# Substitutions in a minibinder against a SnoaL-like domain-containing protein

The target was a SnoaL-like domain-containing protein.

Target sequence: MNRSTSITAAVAISTYILAKDSNRPQLMKHAFAEDCELEMVVKTDAISFPSSAKGLAQITEVLVTGFGDQYENVRTFCLSRPNAGYRPQFRCDWLVGMSARQGGAVRVGCGHYDWGFASADDGRVTKLVIDIEVMCVLPVADSEPIMQWLAALPYPWCSDVQARERIPDIDALRPIERFLGGRT

Starting minibinder sequence: NSSSEDEEEAELEAEEELFEFLLTELFKLEEQLKGASPEEREELEKLIDKVDKDWLKVYNRIKKRIKKARR

Predicted structure:
């Protein structure tokens, strides 16, 4: 009986990002506790999620498999990295880019993660609040410069300065640029 | 005993960096797979399998290290 192994916030978050971006739902059990909770605060009409989900299976469907049915070429970045070791809570901003499987339109979004972790002897996520502040939808013609931008960023940890520095000069991305250039 | 705690924190950071490196490599290999020829695909799939196994080993080492440090 071994209930004393645990992971850090950085490991849990990185594992989740890979699970979602690569549509690898089997990784979610390494990042989230069985009785975890999800809250979605969606402040845009450009993307839709249920407002909440409970338990590893439902959260995996919402964030990974259901998401992956609609989107591909997903790259998610956390705009700050927690210090090494265990911590009970962590807040960070995020940036995401992806292509719609139908039609190829590109989405670029940003918002906030608010992570809650199990006790120090577990370290898996027990609660996640995802705040989607901005989601821009761009035509497929803009896909190449956007995907090249995102591919050049450090993954999965990228500072807002690094992301903003090379953001494509596309008017539709102005809300993303403003978010990245906000009070830091 | 503060020197011992500093050593354990530094070792954990190193393991987390290795974990993140392997995660990045796995992601890059999967991106390459999307455009691969049949011959390239076979080799990439073998590399992905190897990195995935190495990733899991590091993940499990981190879990054990945290347990030891917390004792």
């Amino acid at each position: 009986m071994n209930r004393s192994t645990s992971i850090t916030a950085a490991v849990a978050i990185s594992t989740y990002i890979l699970a979602k971006d690569s549509n690898r739902p089997q990784l979610m059990k390494h990042a989230f506790a069985e009785d975890c909770e999800l809250e979605m605060v969606v402040k845009t009409d450009a993307i839709s999620f249920p407002s909440s989900a409970k338990g590893l299976a439902q959260i995996t469907e919402v964030l990974v498999t259901g998401f992956g049915d609609q989107y591909e070429n997903v790259r998610t970045f956390c705009l700050s990295r927690p210090n090494a070791g265990y911590r009970p809570q962590f807040r960070c901003d995020w940036l995401v880019g992806m292509s719609a499987r139908q039609g190829g339109a590109v989405r670029v979004g940003c918002g906030h993660y608010d992570w809650g972790f199990a006790s120090a002897d577990d370290g898996r996520v027990t609660k996640l609040v995802i705040d989607i502040e901005v989601m821009c939808v761009l035509p497929v013609a803009d896909s190449e410069p956007i995907m090249q931008w995102l591919a050049a960023l450090p993954y999965p940890w990228c500072s807002d300065v690094q992301a903003r520095e090379r953001i494509p000069d596309i008017d539709a991305l102005r809300p993303i640029e403003r978010f990245l250039g906000g009070r830091t | 005993n503060s020197s011992s705690e500093d050593e354990e924190e530094a070792e954990l950071e190193a393991e987390e960096e290795l974990f993140e490196f392997l995660l990045t490599e796995l992601f890059k290999l999967e991106e390459q797979l999307k455009g691969a020829s049949p011959e390239e695909r076979e080799e990439l799939e073998k590399l992905i399998d190897k990195v995935d196994k190495d990733w899991l080993k590091v993940y499990n080492r981190i879990k054990k290290r945290i347990k030891k440090a917390r004792r």

All structures and binding outcomes reported here were computed, not measured.

## 1. Y59F, K63Q

In binder helix 2, Y59 contacted target I7, V11 and H30 and hydrogen-bonded to the H30 backbone, while K63 lay against target T5, S6 and I7. The variant scored below the starting design, which remained the incumbent. No reliable complex was predicted. Losing the tyrosine hydroxyl may have contributed.

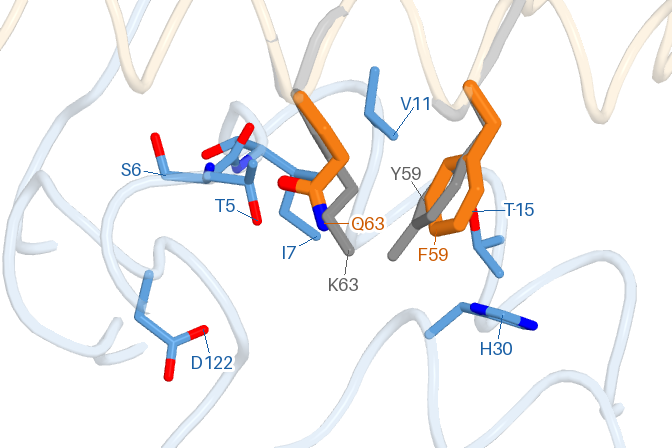
Y59F and K63Q superposed on the earlier pose near target I7 and H30, with old side chains gray, new ones orange and target residues blue. Each close-up shows one of several predicted models, with close polar atoms joined by dashes; only those that persist from model to model count as bonds in the text.

## 2. E13K, K34E, I62V

Binder E13 touched target A84, K34 hydrogen-bonded to target N73, and I62 met target V11. Predicted affinity was lower. The variant's placement was uncertain, so contacts could not explain the decline.

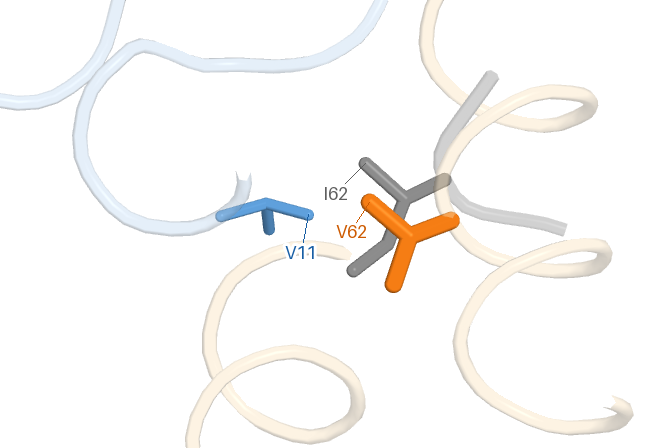
I62V beside target V11.

## 3. E11L, L23V, I62V

In binder helix 1, E11 had no stable partner and L23 contacted target S14 and L18; in helix 2, I62 touched target V11. This variant scored far above the incumbent and replaced it. Both valines kept their predecessors' partners, and L11 remained unengaged. Binder E16 gained a hydrogen bond to the target G85 backbone, and W55 reached target H30. Smaller side chains may have let the helices seat more closely, although no substitution was isolated.

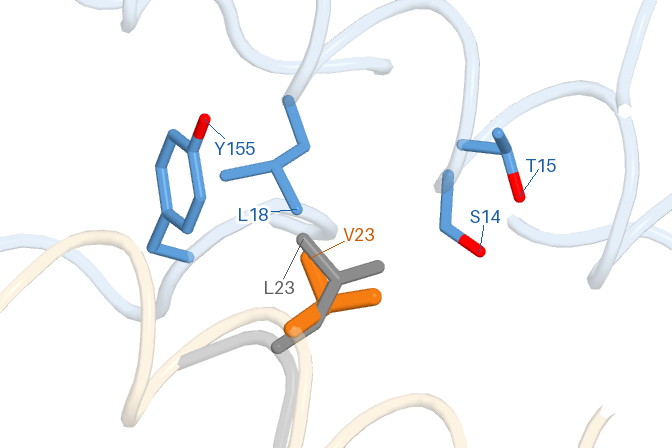
L23V near target S14 and L18.

## 4. E13I, E30H, Y59T

Binder E13 contacted target A84, E30 grazed target S22 and R24, and Y59 engaged target I7, V11 and H30. A much weaker binder was expected, and no dependable pose emerged. Threonine was plausibly too short to replace the tyrosine.

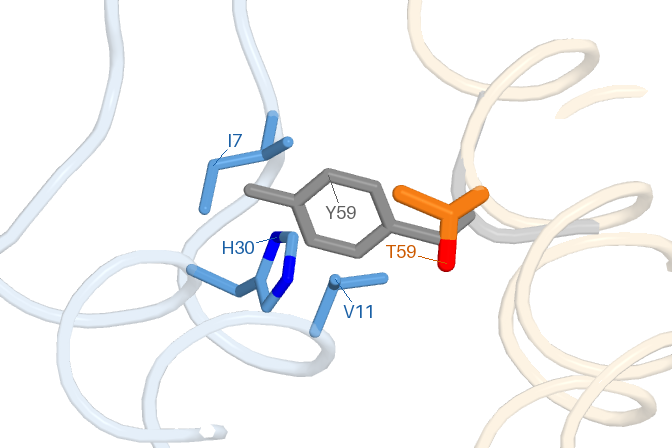
Y59T superposed on the earlier pose near target I7, V11 and H30.

## 5. E16Q, F27Y

Binder E16 hydrogen-bonded to target T8 and G85, touched A84 and formed a salt bridge with R81. Binder F27 rested against target D21, R75 and Y155. The variant scored below the incumbent. Q16 retained only target T8, and binder E13 took over the salt bridge. Y27 gained a hydrogen bond to target R75 but lost D21. The new bonds may not have offset release of the target's A84–G85 loop.

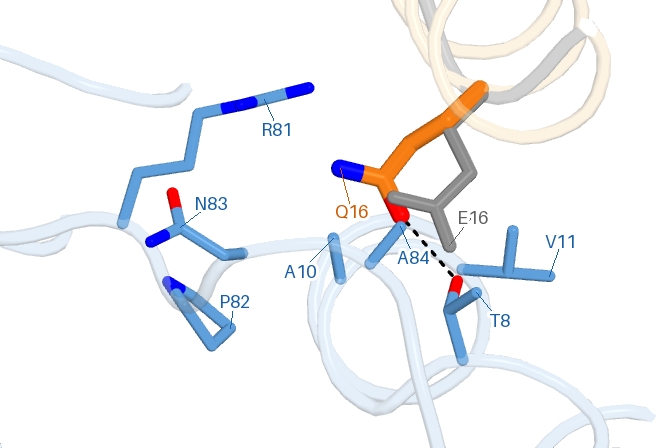
E16Q near target T8, R81 and A84.

## 6. L12F, F27P, E30D, L56V

Binder L12 touched target T8, and F27 met target D21, R75 and Y155. Binder E30 brushed target S22 and R24, as L56 did target H30. Predicted affinity was far lower, and the binding mode was unresolved. Proline removed an aromatic surface and probably distorted helix 1.

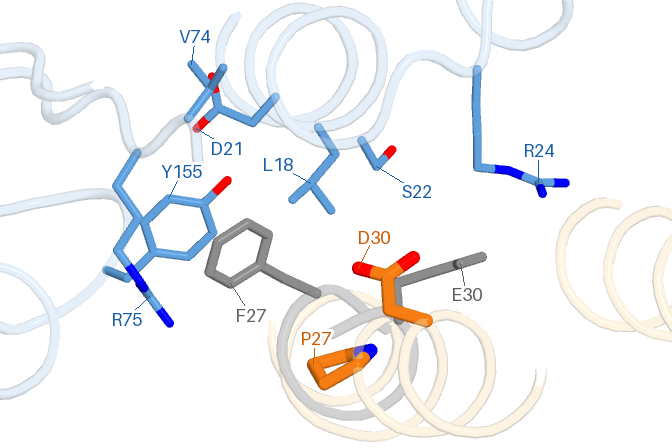
F27P and E30D near target D21, R24, R75 and Y155.

## 7. E13D, Y59R

Binder E13 lay against target A84, and Y59 against target I7, V11 and H30. The pair scored far below the incumbent. The binder shifted: its E9, D13 and E16 paired with target R3, and E16 left target T8, R81 and A84. Binder R59 lay near the like-charged target R124. Arginine likely suited the tyrosine's largely nonpolar site poorly.

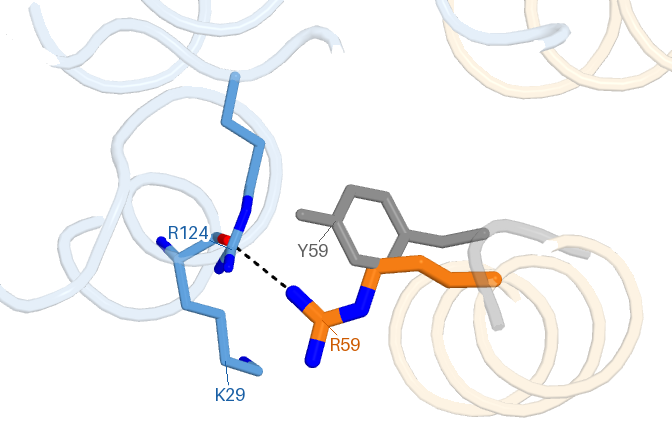
Y59R near target K29 and R124, with the earlier binder superposed.

## 8. K34R, K63H

Binder K34 hydrogen-bonded to target N73, and K63 ran along target T5, S6 and I7. The variant was expected to bind much more weakly. R34 bonded to the target V74 backbone but pressed against positively charged R75, and H63 held no stable contact. Binder E16 also lost its bond to target G85. Repulsion and lost loop packing may both have mattered.

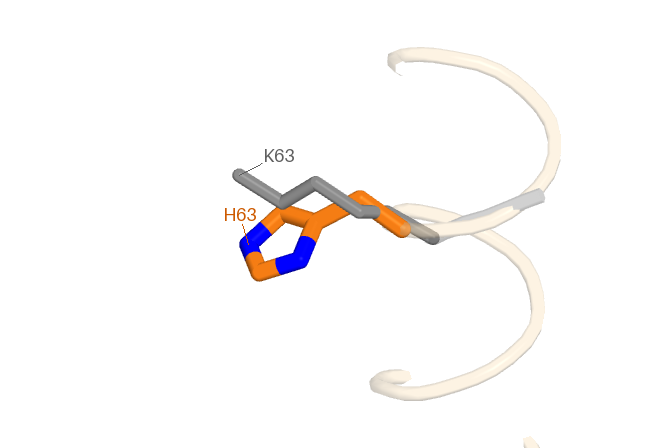
K63H with the earlier binder superposed and no target residue near enough to draw.

## 9. T24A, E30Y

In binder helix 1, T24 hydrogen-bonded to the target Y155 backbone, while E30 only skimmed target S22 and R24. Predicted affinity was higher, and both substitutions were carried forward. A24 rested on target Y155, and Y30 covered target L18, S22 and R24, hydrogen-bonding to the last. Binder F27 reached target L18 and K63 bonded to the target S4 backbone, although binder D52 lost a salt bridge to target R24. The new ring may have filled underused space, but its effect was not separated from that of T24A.

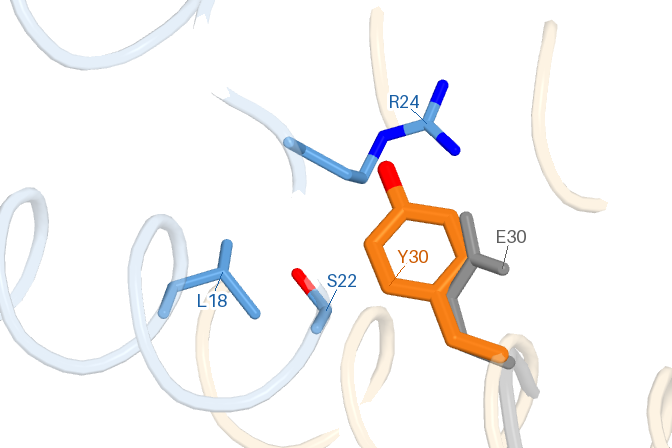
E30Y near target L18, S22 and R24.

## 10. S4T, F19Y

Binder S4 had no persistent contact, whereas F19 sat against target V11. This variant scored far below the incumbent and could not be placed reliably. A hydroxyl may have been costly to bury against the nonpolar valine.

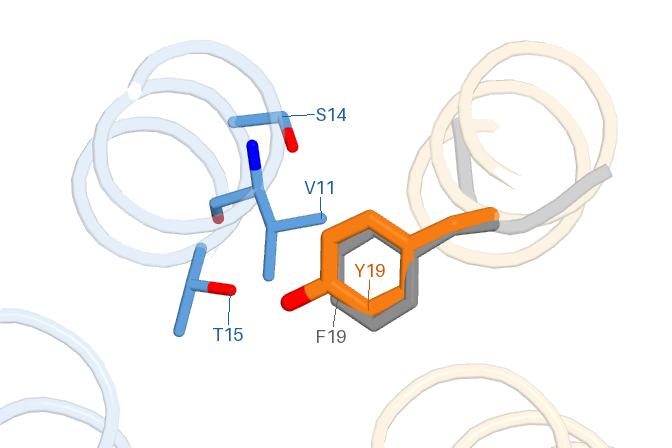
F19Y superposed on the earlier pose near target V11, S14 and T15.

## 11. E16A, E20V, A24E, L56M

Binder E16 engaged target T8, R81, A84 and G85, while E20 paired with target R81 and hydrogen-bonded to W157. Binder A24 touched target Y155, and L56 grazed target H30. Predicted affinity was much lower, with no trustworthy pose. One possible cause was that alanine and valine side chains cannot form hydrogen bonds.

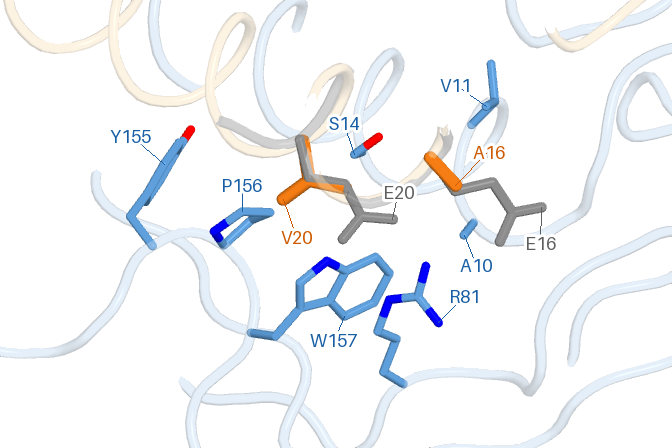
E16A and E20V superposed on the earlier pose near target R81 and W157.

## 12. E16A, E17Q, Y59F, V62L

Binder E16 held target T8, R81, A84 and G85, and E17 brushed target R81. Binder Y59 engaged target I7, V11 and H30, and V62 touched target V11. A far weaker binder was expected. A16 and L62 made only marginal contacts, Q17 had no stable partner, and F59 lost target I7 and the H30 backbone bond. Binder E13 paired with target R81, but binder Y30 and K63 lost hydrogen bonds. Removing polar anchors from both helices likely loosened the interface.

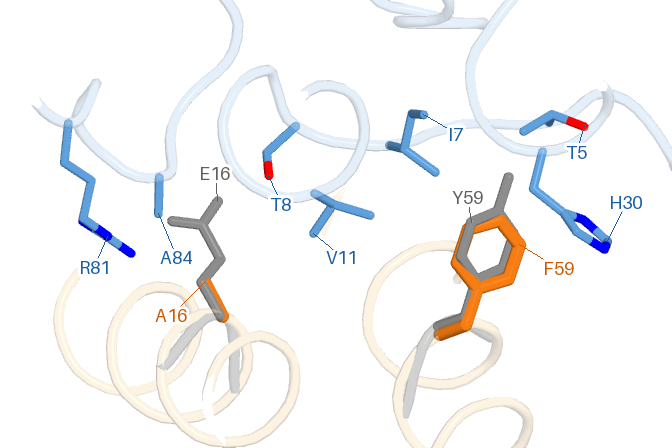
E16A and Y59F near target T8, V11, H30 and R81.

## 13. E16D, L26F, R70S

Binder E16 linked target T8, R81, A84 and G85, L26 touched target L18, and R70 formed a salt bridge with target D121. The variant scored far below the incumbent. In a shifted pose, F26 contacted target L18 and L27, D16 merely grazed target S4 and T5, and S70 scarcely reached target D121. Binder L56 replaced Y59 against target H30. Shorter polar side chains, the bulkier ring or both may have displaced the binder.

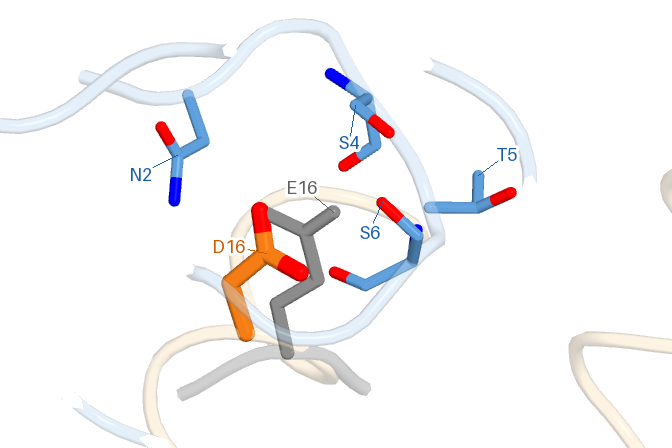
E16D near target S4 and T5, with the earlier binder superposed.

## 14. E20R, L56I, R70E

Binder E20 engaged target R81 and W157, L56 skimmed target H30, and R70 paired with target D121. Predicted affinity was far lower. No reliable complex emerged, but both charge reversals could have turned salt bridges into repulsions.

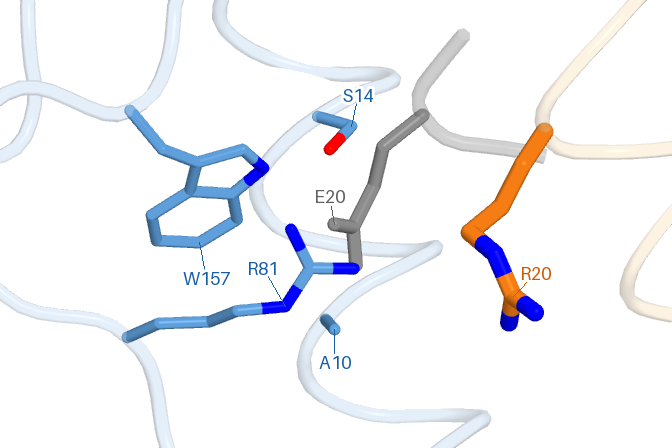
E20R near target R81 and W157.

## 15. F19L, Y59A

Binder F19 and Y59 shared target V11, and Y59 also engaged target I7 and H30. The variant was expected to be a much weaker binder. Its pose was uncertain, although removing both rings probably left this hydrophobic patch poorly covered.

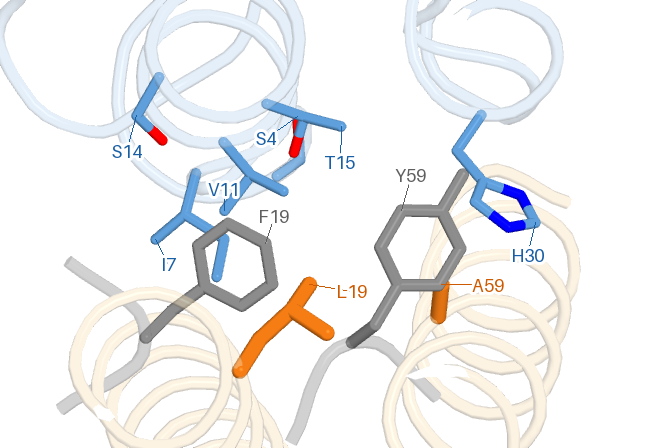
F19L and Y59A superposed on the earlier pose near target I7, V11 and H30.

## 16. E17D, E20S, K28N, I66M

Binder E17 grazed target R81, E20 engaged target R81 and W157, K28 lacked a stable partner, and I66 touched target S6 and T8. The variant scored above the incumbent and succeeded it. D17 took over the salt bridge to target R81 from binder positions 16 and 20, S20 kept the hydrogen bond to target W157, and N28 stayed unengaged. M66 additionally reached target G85 and Y86. Binder L12 replaced E13 against target A84, and V23 gained target P156. Methionine's reach and the relocated charge may both have helped, but neither was tested alone.

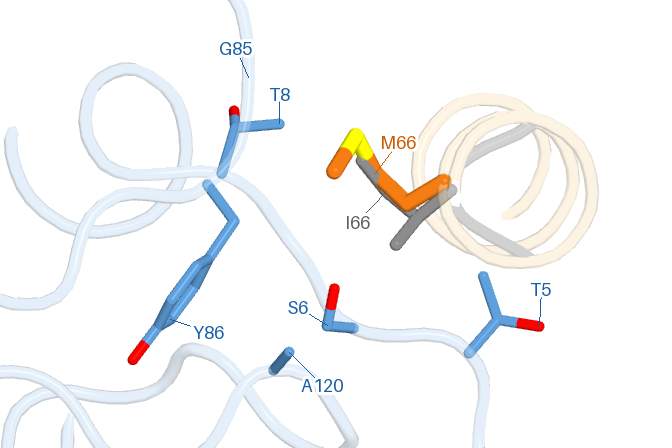
I66M near target S6, T8, G85 and Y86.

## Final design and target preferences

The best design came from variant 16 and carried E11L, E17D, E20S, L23V, T24A, K28N, E30Y, I62V and I66M. Its interface was confidently modelled, and its predicted affinity was far higher than that of the start.

Final sequence: NSSSEDEEEALLEAEEDLFSFLVAELFNLYEQLKGASPEEREELEKLIDKVDKDWLKVYNRVKKRMKKARR

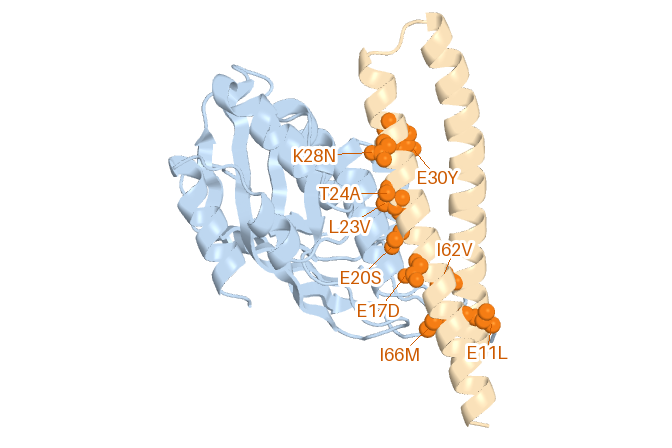
The final complex, with the target pale blue, the binder pale orange and substituted side chains as orange spheres.

Because substitutions were always combined, preferences at single positions remained inferences. The predictions favored nonpolar coverage of the target helix spanning V11 to L18, with rings at binder F19, W55 and Y59 and aliphatic side chains at V23, L26 and V62. They also favored a small A24 against target Y155, aromatic F27 and Y30 around target L18, and a long, flexible M66 reaching target G85 and Y86.

The favored polar contacts joined binder E16 to target T8 and G85, Y59 to the target H30 backbone, and a hydrogen-bonding residue at binder position 20 to target W157. Target R81 had an acidic partner, whose position could vary, while binder R70 paired with target D121 and K63 lay along the target's N-terminal loop.

The predictions disfavored every variant that replaced binder E16, F19, F27, Y59 or K63, as well as those that put proline in helix 1 or introduced arginine near target R75 or R81, or glutamate near target D121.